The nanobody covers one face of the ribonuclease P protein component from Phycisphaerae: a helix bearing two phenylalanines, a neighbouring sheet with a strand rich in lysine and arginine, and further arginines around the rim.

Target sequence: MLFSRKARLTSKDDFARMFSEGTRKKSGPLLVYRRENELDRARLGLSVPKRVGNAVVRNLIKRRCREAFRALQHDLPGLDIMVTVRFHSPLPMESYKKLIVDGISK

Starting nanobody: QVQLQESGGGLVQAGGSLRLSCAASEHISDDDVLGWFRQAPGKEREFVAAIDSFNENIYYADSVKGRFTISRDNAKRTQYLQMSSLKPEDTAVYYCAAQRPSDSSSKFGGKKYWGQGTQVTVSS

The two are predicted to dock like this:
Amino acid sequence: MLFSRKARLTSKDDFARMFSEGTRKKSGPLLVYRRENELDRARLGLSVPKRVGNAVVRNLIKRRCREAFRALQHDLPGLDIMVTVRFHSPLPMESYKKLIVDGISK
Amino acid sequence: QVQLQESGGGLVQAGGSLRLSCAASEHISDDDVLGWFRQAPGKEREFVAAIDSFNENIYYADSVKGRFTISRDNAKRTQYLQMSSLKPEDTAVYYCAAQRPSDSSSKFGGKKYWGQGTQVTVSS
Repeated sequence: MLFSRKARLTSKDDFARMFSEGTRKKSGPLLVYRRENELDRARLGLSVPKRVGNAVVRNLIKRRCREAFRALQHDLPGLDIMVTVRFHSPLPMESYKKLIVDGISK
Repeated sequence: QVQLQESGGGLVQAGGSLRLSCAASEHISDDDVLGWFRQAPGKEREFVAAIDSFNENIYYADSVKGRFTISRDNAKRTQYLQMSSLKPEDTAVYYCAAQRPSDSSSKFGGKKYWGQGTQVTVSS
């Protein structure tokens, strides 16, 4: 449990650090927050607001974004990454992968 | 350049209320995260509250939750911090902040903009 919790962005303290120290970038329908962390691995926070679609659509987007992150994870430095989305039709996992890479680039 | 200006600070007795305002020189959209920080003498600047309309989320520090309320009025280009049940430990300079996202075509954005600060003093 403690090991698992260190892999997630789970708290308002994480948001406060992101707001204080991080950057935010639009990448297609994504809004991507990033901050360097003190860990040896990347972490993902993901938000898909209800206005984006019904539960089926939202869960599909979430699943594809998580798959995209897993595909990137071992190539990323210690970054905390928060991804949220505006309304859009769900994209292939590879599209979310490219959008996340763009969103965390400087 | 976004300019932010706080107002509404002052001296108030413990248990009292104040409303801080922060006016922006430019349009504010739901893509902007708006928030407040504070700094007491000799201490580090600390997070107070933020409103992230894009995410439909509002965040508060534990020390102010239930007593402070953040809000925004995009038409007036203003954010607010309503402070109630004030305590002497709330004494600080309060800074508003805004963070605008960048995009692929912009050389700026993503930066955080700060106000000049407004003093809040809560006496016993």

All structures and outcomes here are model predictions, so experiments might tell a different story. Numbering runs sequentially along each chain rather than by an antibody scheme. Target residues are labelled as such, and all others belong to the binder.

## Mutant 1: Glu56→Asp + Arg100→Tyr

Glu56 in CDR2 lies against target Arg51 and forms a salt bridge with it, while Arg100 in CDR3 only grazes target Arg24. The mutant heavily underperforms the starting design in silico.

Asp56 keeps the salt bridge but loses the packing, and Gln99 and Lys112 stop resting on target Phe19. That looser fit may explain the loss, though neither substitution can be singled out.

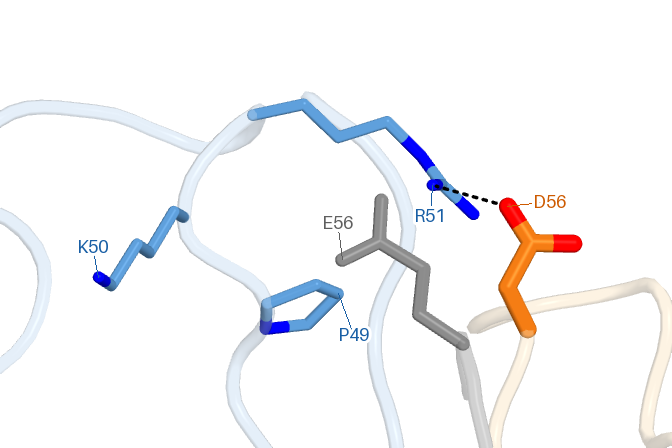
Glu56→Asp near target Pro49, Lys50 and Arg51, with the old side chain gray, the new one orange and target residues blue. Only one of the repeated predictions is pictured each time, with dashes for its possible hydrogen bonds; a bond that most other predictions lack is treated as absent in the text.

## Mutant 2: Gly35→Pro + Ser102→Thr

Gly35 in CDR1 brushes target Phe19, and Ser102 in CDR3 makes backbone-to-backbone hydrogen bonds with target Arg24 and Lys26. The result is a predicted loss, so the starting design stays.

Thr102 preserves those bonds, but Pro35 has no stable contact. Phe37, Ala50 and Gln99 leave target Phe19 while Tyr59 moves onto it, suggesting that proline distorts the surface around that ring.

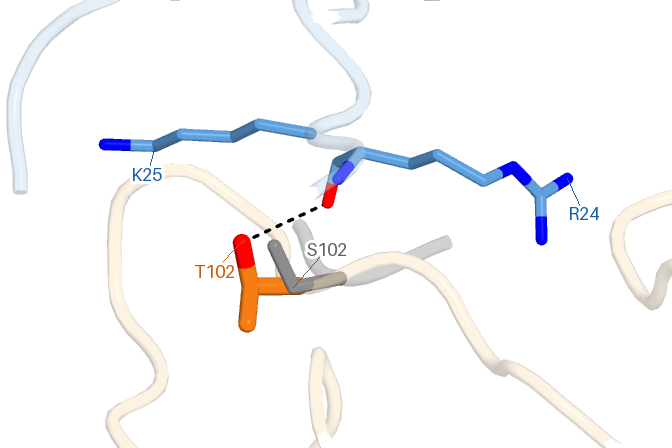
Ser102→Thr beside target Arg24 and Lys25.

## Mutant 3: Ser102→Glu + Phe108→Gly

Ser102 pairs with the backbone of target Arg24 and Lys26, whereas Phe108, further along CDR3, has no lasting contact. The combination is predicted to boost binding and becomes the running best.

Glu102 keeps the pairing, and Gly108 skims target Lys25 and Lys106. Elsewhere, Asp30 gains a salt bridge to target Arg51 and Asp31 replaces Phe54 against target Leu31. Extra negative charge may suit this basic strand, or dropping an idle ring may help the loop settle.

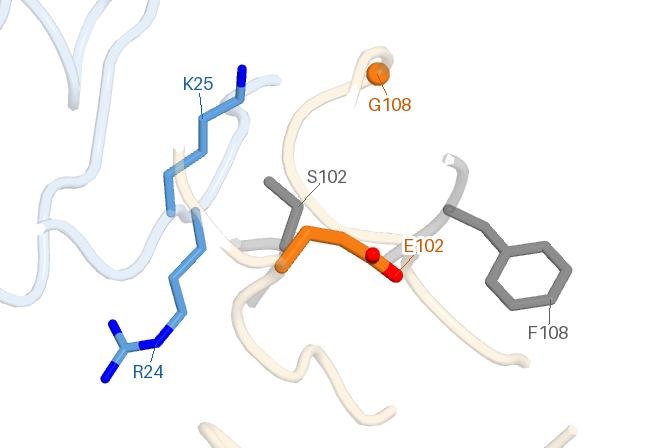
Ser102→Glu + Phe108→Gly with target Arg24 and Lys25.

## Mutant 4: Gly35→Trp + Tyr59→Met

Both positions face the helix, with Gly35 just reaching target Phe19 and Tyr59 of CDR2 leaning on target Phe15. By the model, this mutant is far less likely to bind.

No reliable pose emerges, so there are no new contacts to inspect. Tryptophan may be too large for the space, though the methionine could contribute.

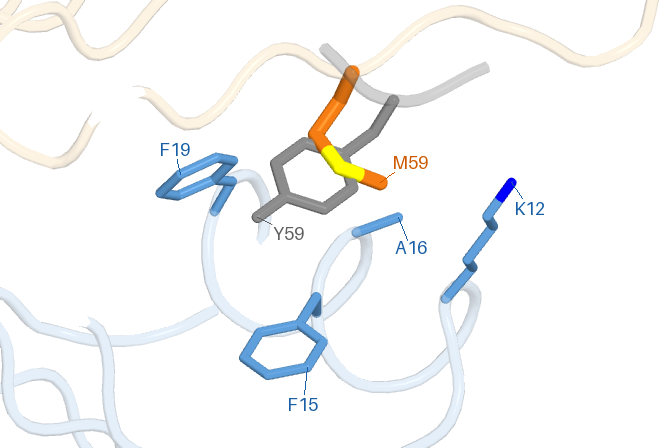
Tyr59→Met with target Lys12, Phe15, Ala16 and Phe19.

## Mutant 5: Glu56→Gly

In the running best, Glu56 no longer holds a steady contact with the target. Removing its side chain brings a predicted gain, and Gly56 is carried forward.

Glycine makes no stable contact either, but Phe54 regains target Leu31 and Asn55 settles against target Pro49. The benefit is probably indirect: glycine permits backbone angles that may seat its CDR2 neighbours better.

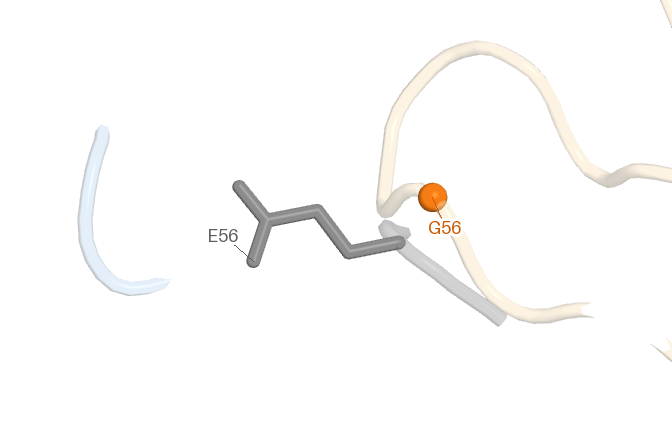
Glu56→Gly, with no target residue near enough to draw.

## Mutant 6: Ala50→Gln + Glu102→Met

Ala50 in CDR2 nestles against target Phe15 and Phe19, and Glu102 pairs with the backbone of target Arg24 and Lys26. These substitutions are predicted to diminish binding sharply.

The model cannot place the binder with confidence. A long polar glutamine plausibly fits badly where a methyl group met two aromatic rings, although losing the charge at 102 may also matter.

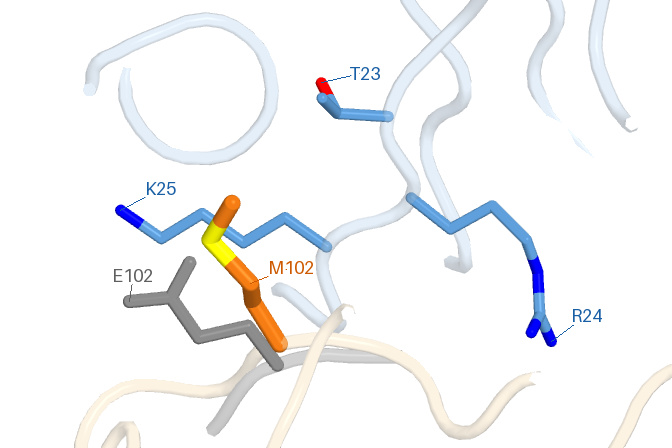
Glu102→Met alongside target Thr23, Arg24 and Lys25.

## Mutant 7: Phe54→Leu + Asn55→Thr

Phe54 in CDR2 contacts target Leu31, Pro49, Arg51, Thr84 and Arg86. Asn55 hydrogen-bonds to target Ser47 and touches target Pro49. Predicted binding is about the same, so the running best stands.

Leu54 retains target Leu31, Thr84 and Arg86, while Thr55 makes only glancing contacts. Leucine may supply enough hydrophobic bulk, but the contacts do not explain why the lost hydrogen bonds cost so little.

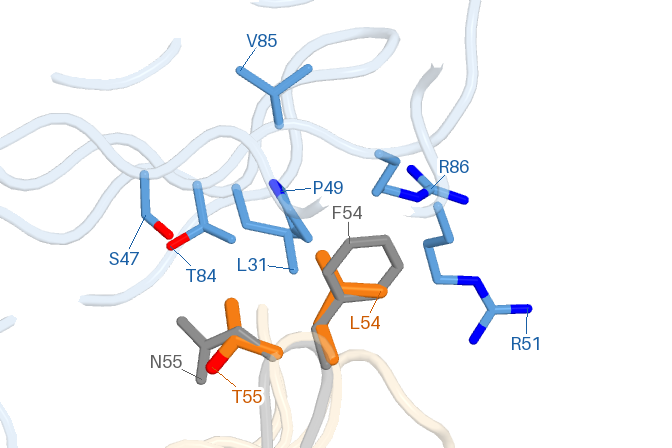
Phe54→Leu + Asn55→Thr among target Leu31, Ser47, Pro49, Arg51, Thr84 and Arg86.

## Mutant 8: Asp52→Asn + Phe54→Tyr

Asp52 in CDR2 rests on target Phe15, and Phe54 occupies the patch around target Leu31, Arg51 and Arg86. This mutant outperforms the running best in silico and replaces it.

Both residues keep their contacts. Asn52 adds a hydrogen bond to target Thr84, Tyr54 adds one to the backbone of target Phe87, and Gly109 now pairs with the backbone of target Arg24. Adding hydrogen-bond donors while preserving shape probably helps, though the credit cannot be divided.

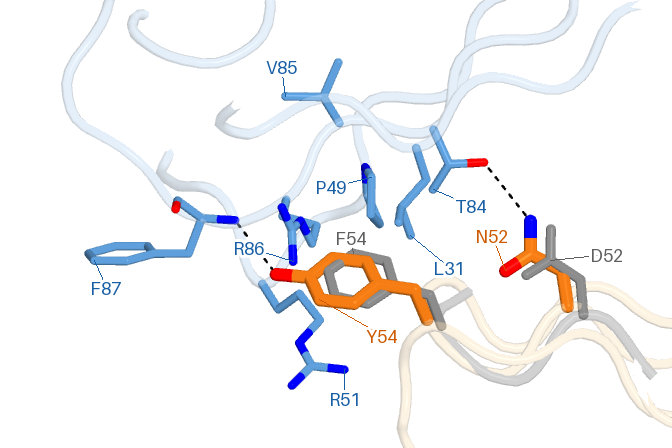
Asp52→Asn + Phe54→Tyr among target Leu31, Arg51, Thr84, Arg86 and Phe87.

## Mutant 9: Ser104→Thr

Ser104 in CDR3 hydrogen-bonds to the backbone of target Lys26 and sits against target Ser27 and Asp102. The model sees essentially no change, and serine stays.

Thr104 keeps the packing without the hydrogen bonds, so those bonds may contribute little, or the added methyl may offset their loss.

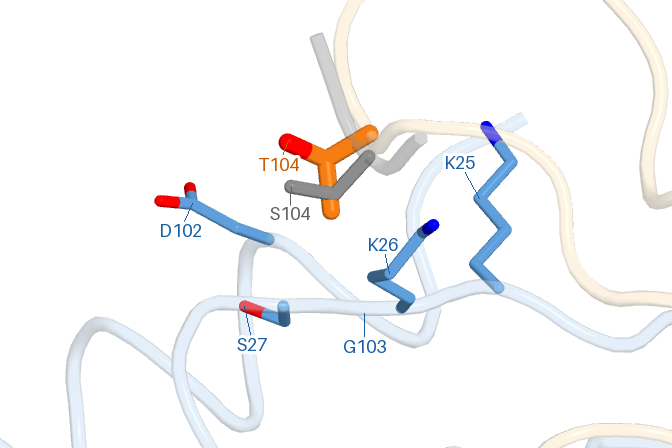
Ser104→Thr with target Lys25, Lys26, Ser27 and Asp102.

## Mutant 10: Asp103→Asn + Gly108→Ser

In CDR3, Asp103 lightly touches target Lys26, and the Gly108 backbone hydrogen-bonds to target Lys25. The pair comes out level with the running best in silico and is not kept.

Both new residues only skim the strand, while Asp31 gains a salt bridge to target Lys26. Neither position appears to carry much of the interface.

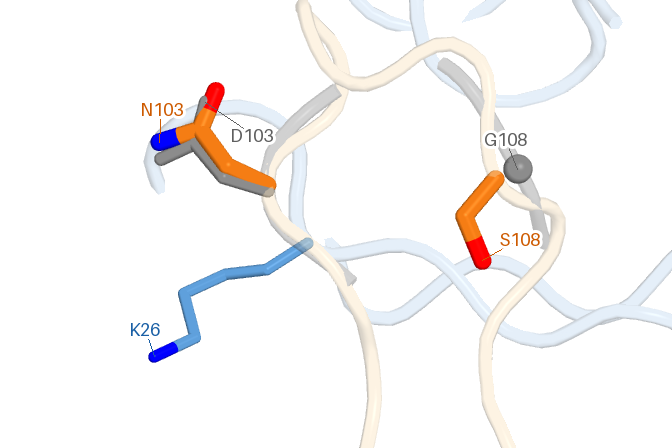
Asp103→Asn + Gly108→Ser near target Lys26.

## Mutant 11: Gly35→Phe + Tyr59→Thr

Gly35 is marginally in touch with target Phe19, while Tyr59 now covers target Ser11, Lys12 and Phe15. There is neither a predicted gain nor a loss, leaving the running best in place.

Phe35 and Thr59 both meet target Phe19, but Phe37 loses it, and Val33 and Ala50 lose target Phe15. This looks like an even trade, and it shows that position 35 can accept a ring, at least alongside a smaller residue at 59.

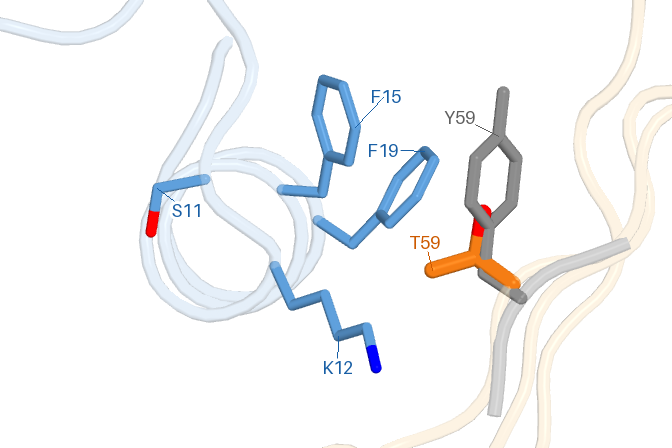
Tyr59→Thr with target Ser11, Lys12, Phe15 and Phe19.

## Mutant 12: Tyr54→Ala + Gln99→Val

Tyr54 spans target Leu31, Pro49, Arg51, Thr84 and Arg86. Gln99 in CDR3 lies against target Phe19, Arg24 and Tyr33, hydrogen-bonding to that tyrosine and the backbone of target Gly22. The mutant is less likely to bind, by the model.

Ala54 keeps only a backbone hydrogen bond to target Arg51. Val99 touches target Met18, Phe19 and Arg24 but cannot reproduce glutamine's hydrogen bonds, and Asp30 loses its salt bridge. Either shortened side chain could be responsible.

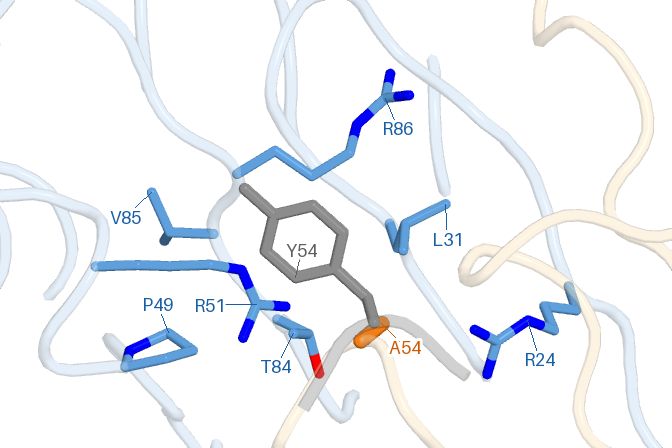
Tyr54→Ala among target Leu31, Pro49, Arg51, Thr84 and Arg86.

## Mutant 13: Asp31→Phe + Ala50→Leu

Asp31 in CDR1 forms a salt bridge with target Arg86, touches target Leu31 and bonds through its backbone to target Arg24. Ala50 abuts target Phe15 and Phe19. A large predicted loss follows.

Phe31 finds no stable partner, and Leu50 trades target Phe19 for target Ala16. Asp32 picks up a salt bridge to target Arg24, but Asp30 loses its own, and Val33 leaves target Arg24 and Tyr33. Lost charge pairing and crowding at the helix are both plausible causes.

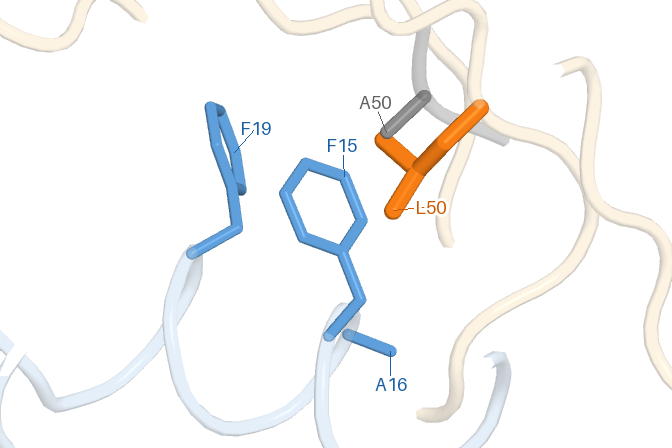
Ala50→Leu beside target Phe15, Ala16 and Phe19.

## Mutant 14: Asn55→Phe + Tyr59→Arg

Asn55 hydrogen-bonds to target Ser47 while touching target Pro49 and Thr84, and Tyr59 lies over target Ser11, Lys12 and Phe15. In silico, the mutant underperforms by a wide margin.

With no dependable pose, the reasons are tentative. Phenylalanine may overfill a small polar site, and arginine would bring positive charge close to target Lys12.

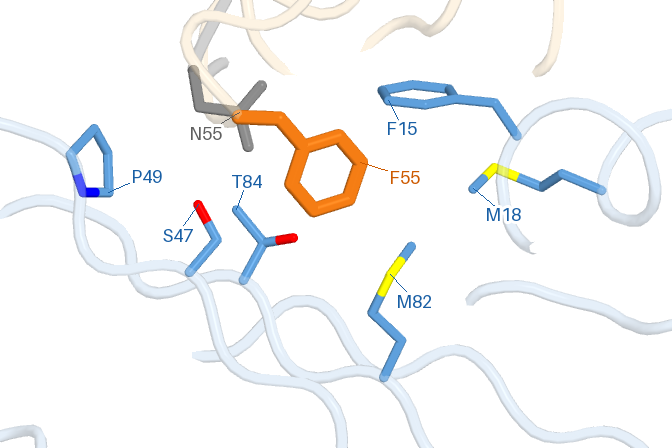
Asn55→Phe with target Phe15, Ser47, Pro49 and Thr84.

## Mutant 15: Gly108→Ile

Gly108 reaches target Lys25 through a backbone hydrogen bond. Isoleucine leaves predicted binding roughly unchanged and is not adopted.

Ile108 makes no persistent contact, and Ser104 and Ser106 give up some of theirs. New contacts from Asp31 to target Lys26 and from Glu102 to target Lys25 may compensate.

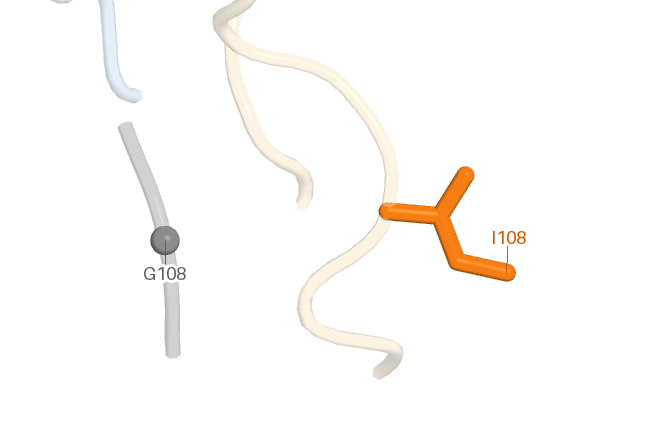
Gly108→Ile, with the old binder laid onto the new pose and no target residue close enough to draw.

## Mutant 16: Gly108→Ser

The same glycine, bonded to target Lys25, now becomes serine with no accompanying substitution. The prediction is effectively a tie, so glycine remains.

Ser108 has no steady hold on the target. Together with the isoleucine result, this suggests that the backbone bond is dispensable and that glycine is not specifically required.

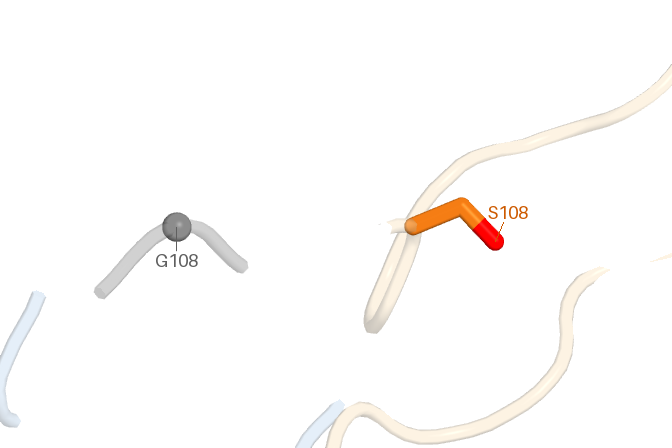
Gly108→Ser, with the old binder overlaid on the new pose and no target residue within drawing range.

## Mutant 17: Val33→Pro + Leu34→Gly

Val33 in CDR1 fits among target Phe15, Phe19, Arg24 and Tyr33, while Leu34 scarcely reaches target Phe19. The pair is predicted to diminish binding greatly.

The model finds no convincing arrangement for the complex. Proline removes a backbone hydrogen-bond donor and glycine removes a side chain that usually points into the nanobody core, so the local fold may suffer.

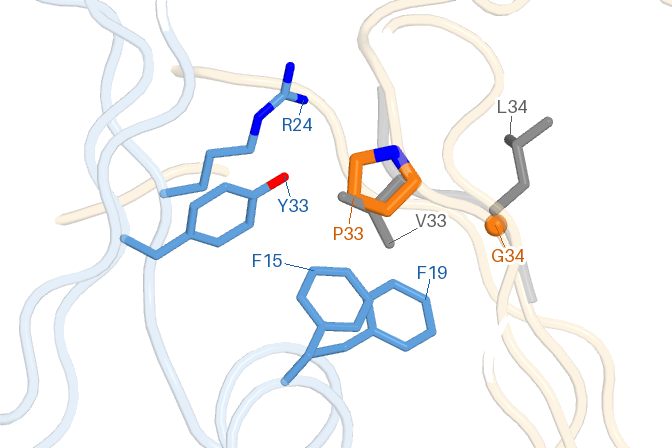
Val33→Pro + Leu34→Gly with target Phe15, Phe19, Arg24 and Tyr33.

## Mutant 18: Val33→Tyr + Asn55→Phe

Val33 sits where target Phe15 and Phe19 meet the sheet, and Asn55 bonds to target Ser47. The outcome is a large predicted loss.

The pose is too uncertain to read. Both substitutions put rings where compact residues fitted, so crowding is a reasonable guess. Phe55 also appears in mutant 14, but is never tested alone.

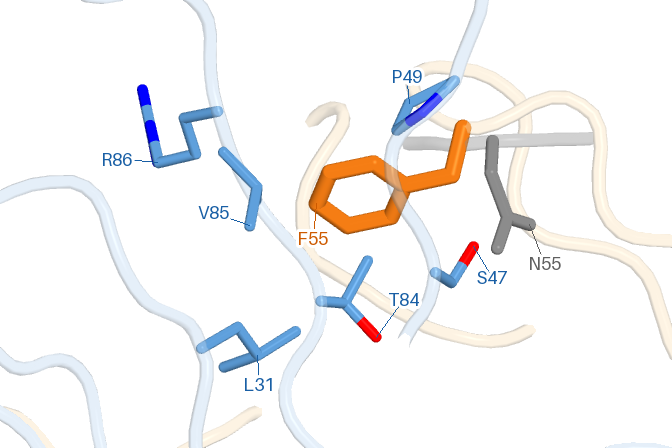
Asn55→Phe with target Leu31, Ser47, Pro49, Thr84 and Arg86.

## The final design and what the target wants

The overall best is mutant 8, which far outperforms the starting design in silico. It carries Asp52→Asn + Phe54→Tyr + Glu56→Gly + Ser102→Glu + Phe108→Gly.

Final nanobody: QVQLQESGGGLVQAGGSLRLSCAASEHISDDDVLGWFRQAPGKEREFVAAINSYNGNIYYADSVKGRFTISRDNAKRTQYLQMSSLKPEDTAVYYCAAQRPEDSSSKGGGKKYWGQGTQVTVSS

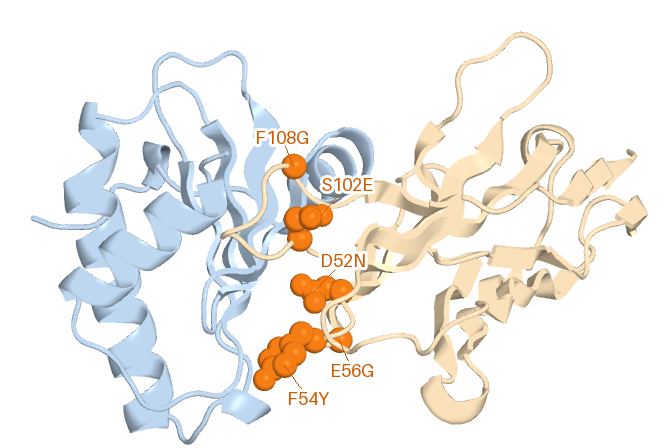
The whole final complex, with the target pale blue, the binder pale orange and side chains that differ from the start as orange spheres.

The predictions favor a close hydrophobic fit around target Phe15 and Phe19, built from compact Val33 and Ala50 and the rings of Phe37, Phe47 and Tyr59, with Gln99 hydrogen-bonding at the edge. Against the sheet, they favor a substantial side chain at 54, with tyrosine in the best combination, small polar residues at 52 and 55, and glycine at 56.

They also favor acidic residues near the target's basic ones, with Asp30 facing target Arg51 and Asp31 facing target Arg86. CDR3 follows the strand from target Arg24 to Lys26 through Pro101 packing and backbone hydrogen bonds, including those of Glu102, while positions 103, 104 and 108 tolerate some variation.

The changes to avoid, with the caveat that each was tested only in a pair, are larger residues at 50, aromatic rings at 31, 33 or 55, proline at 33 or 35, tryptophan at 35, and trimming 54 and 99 together.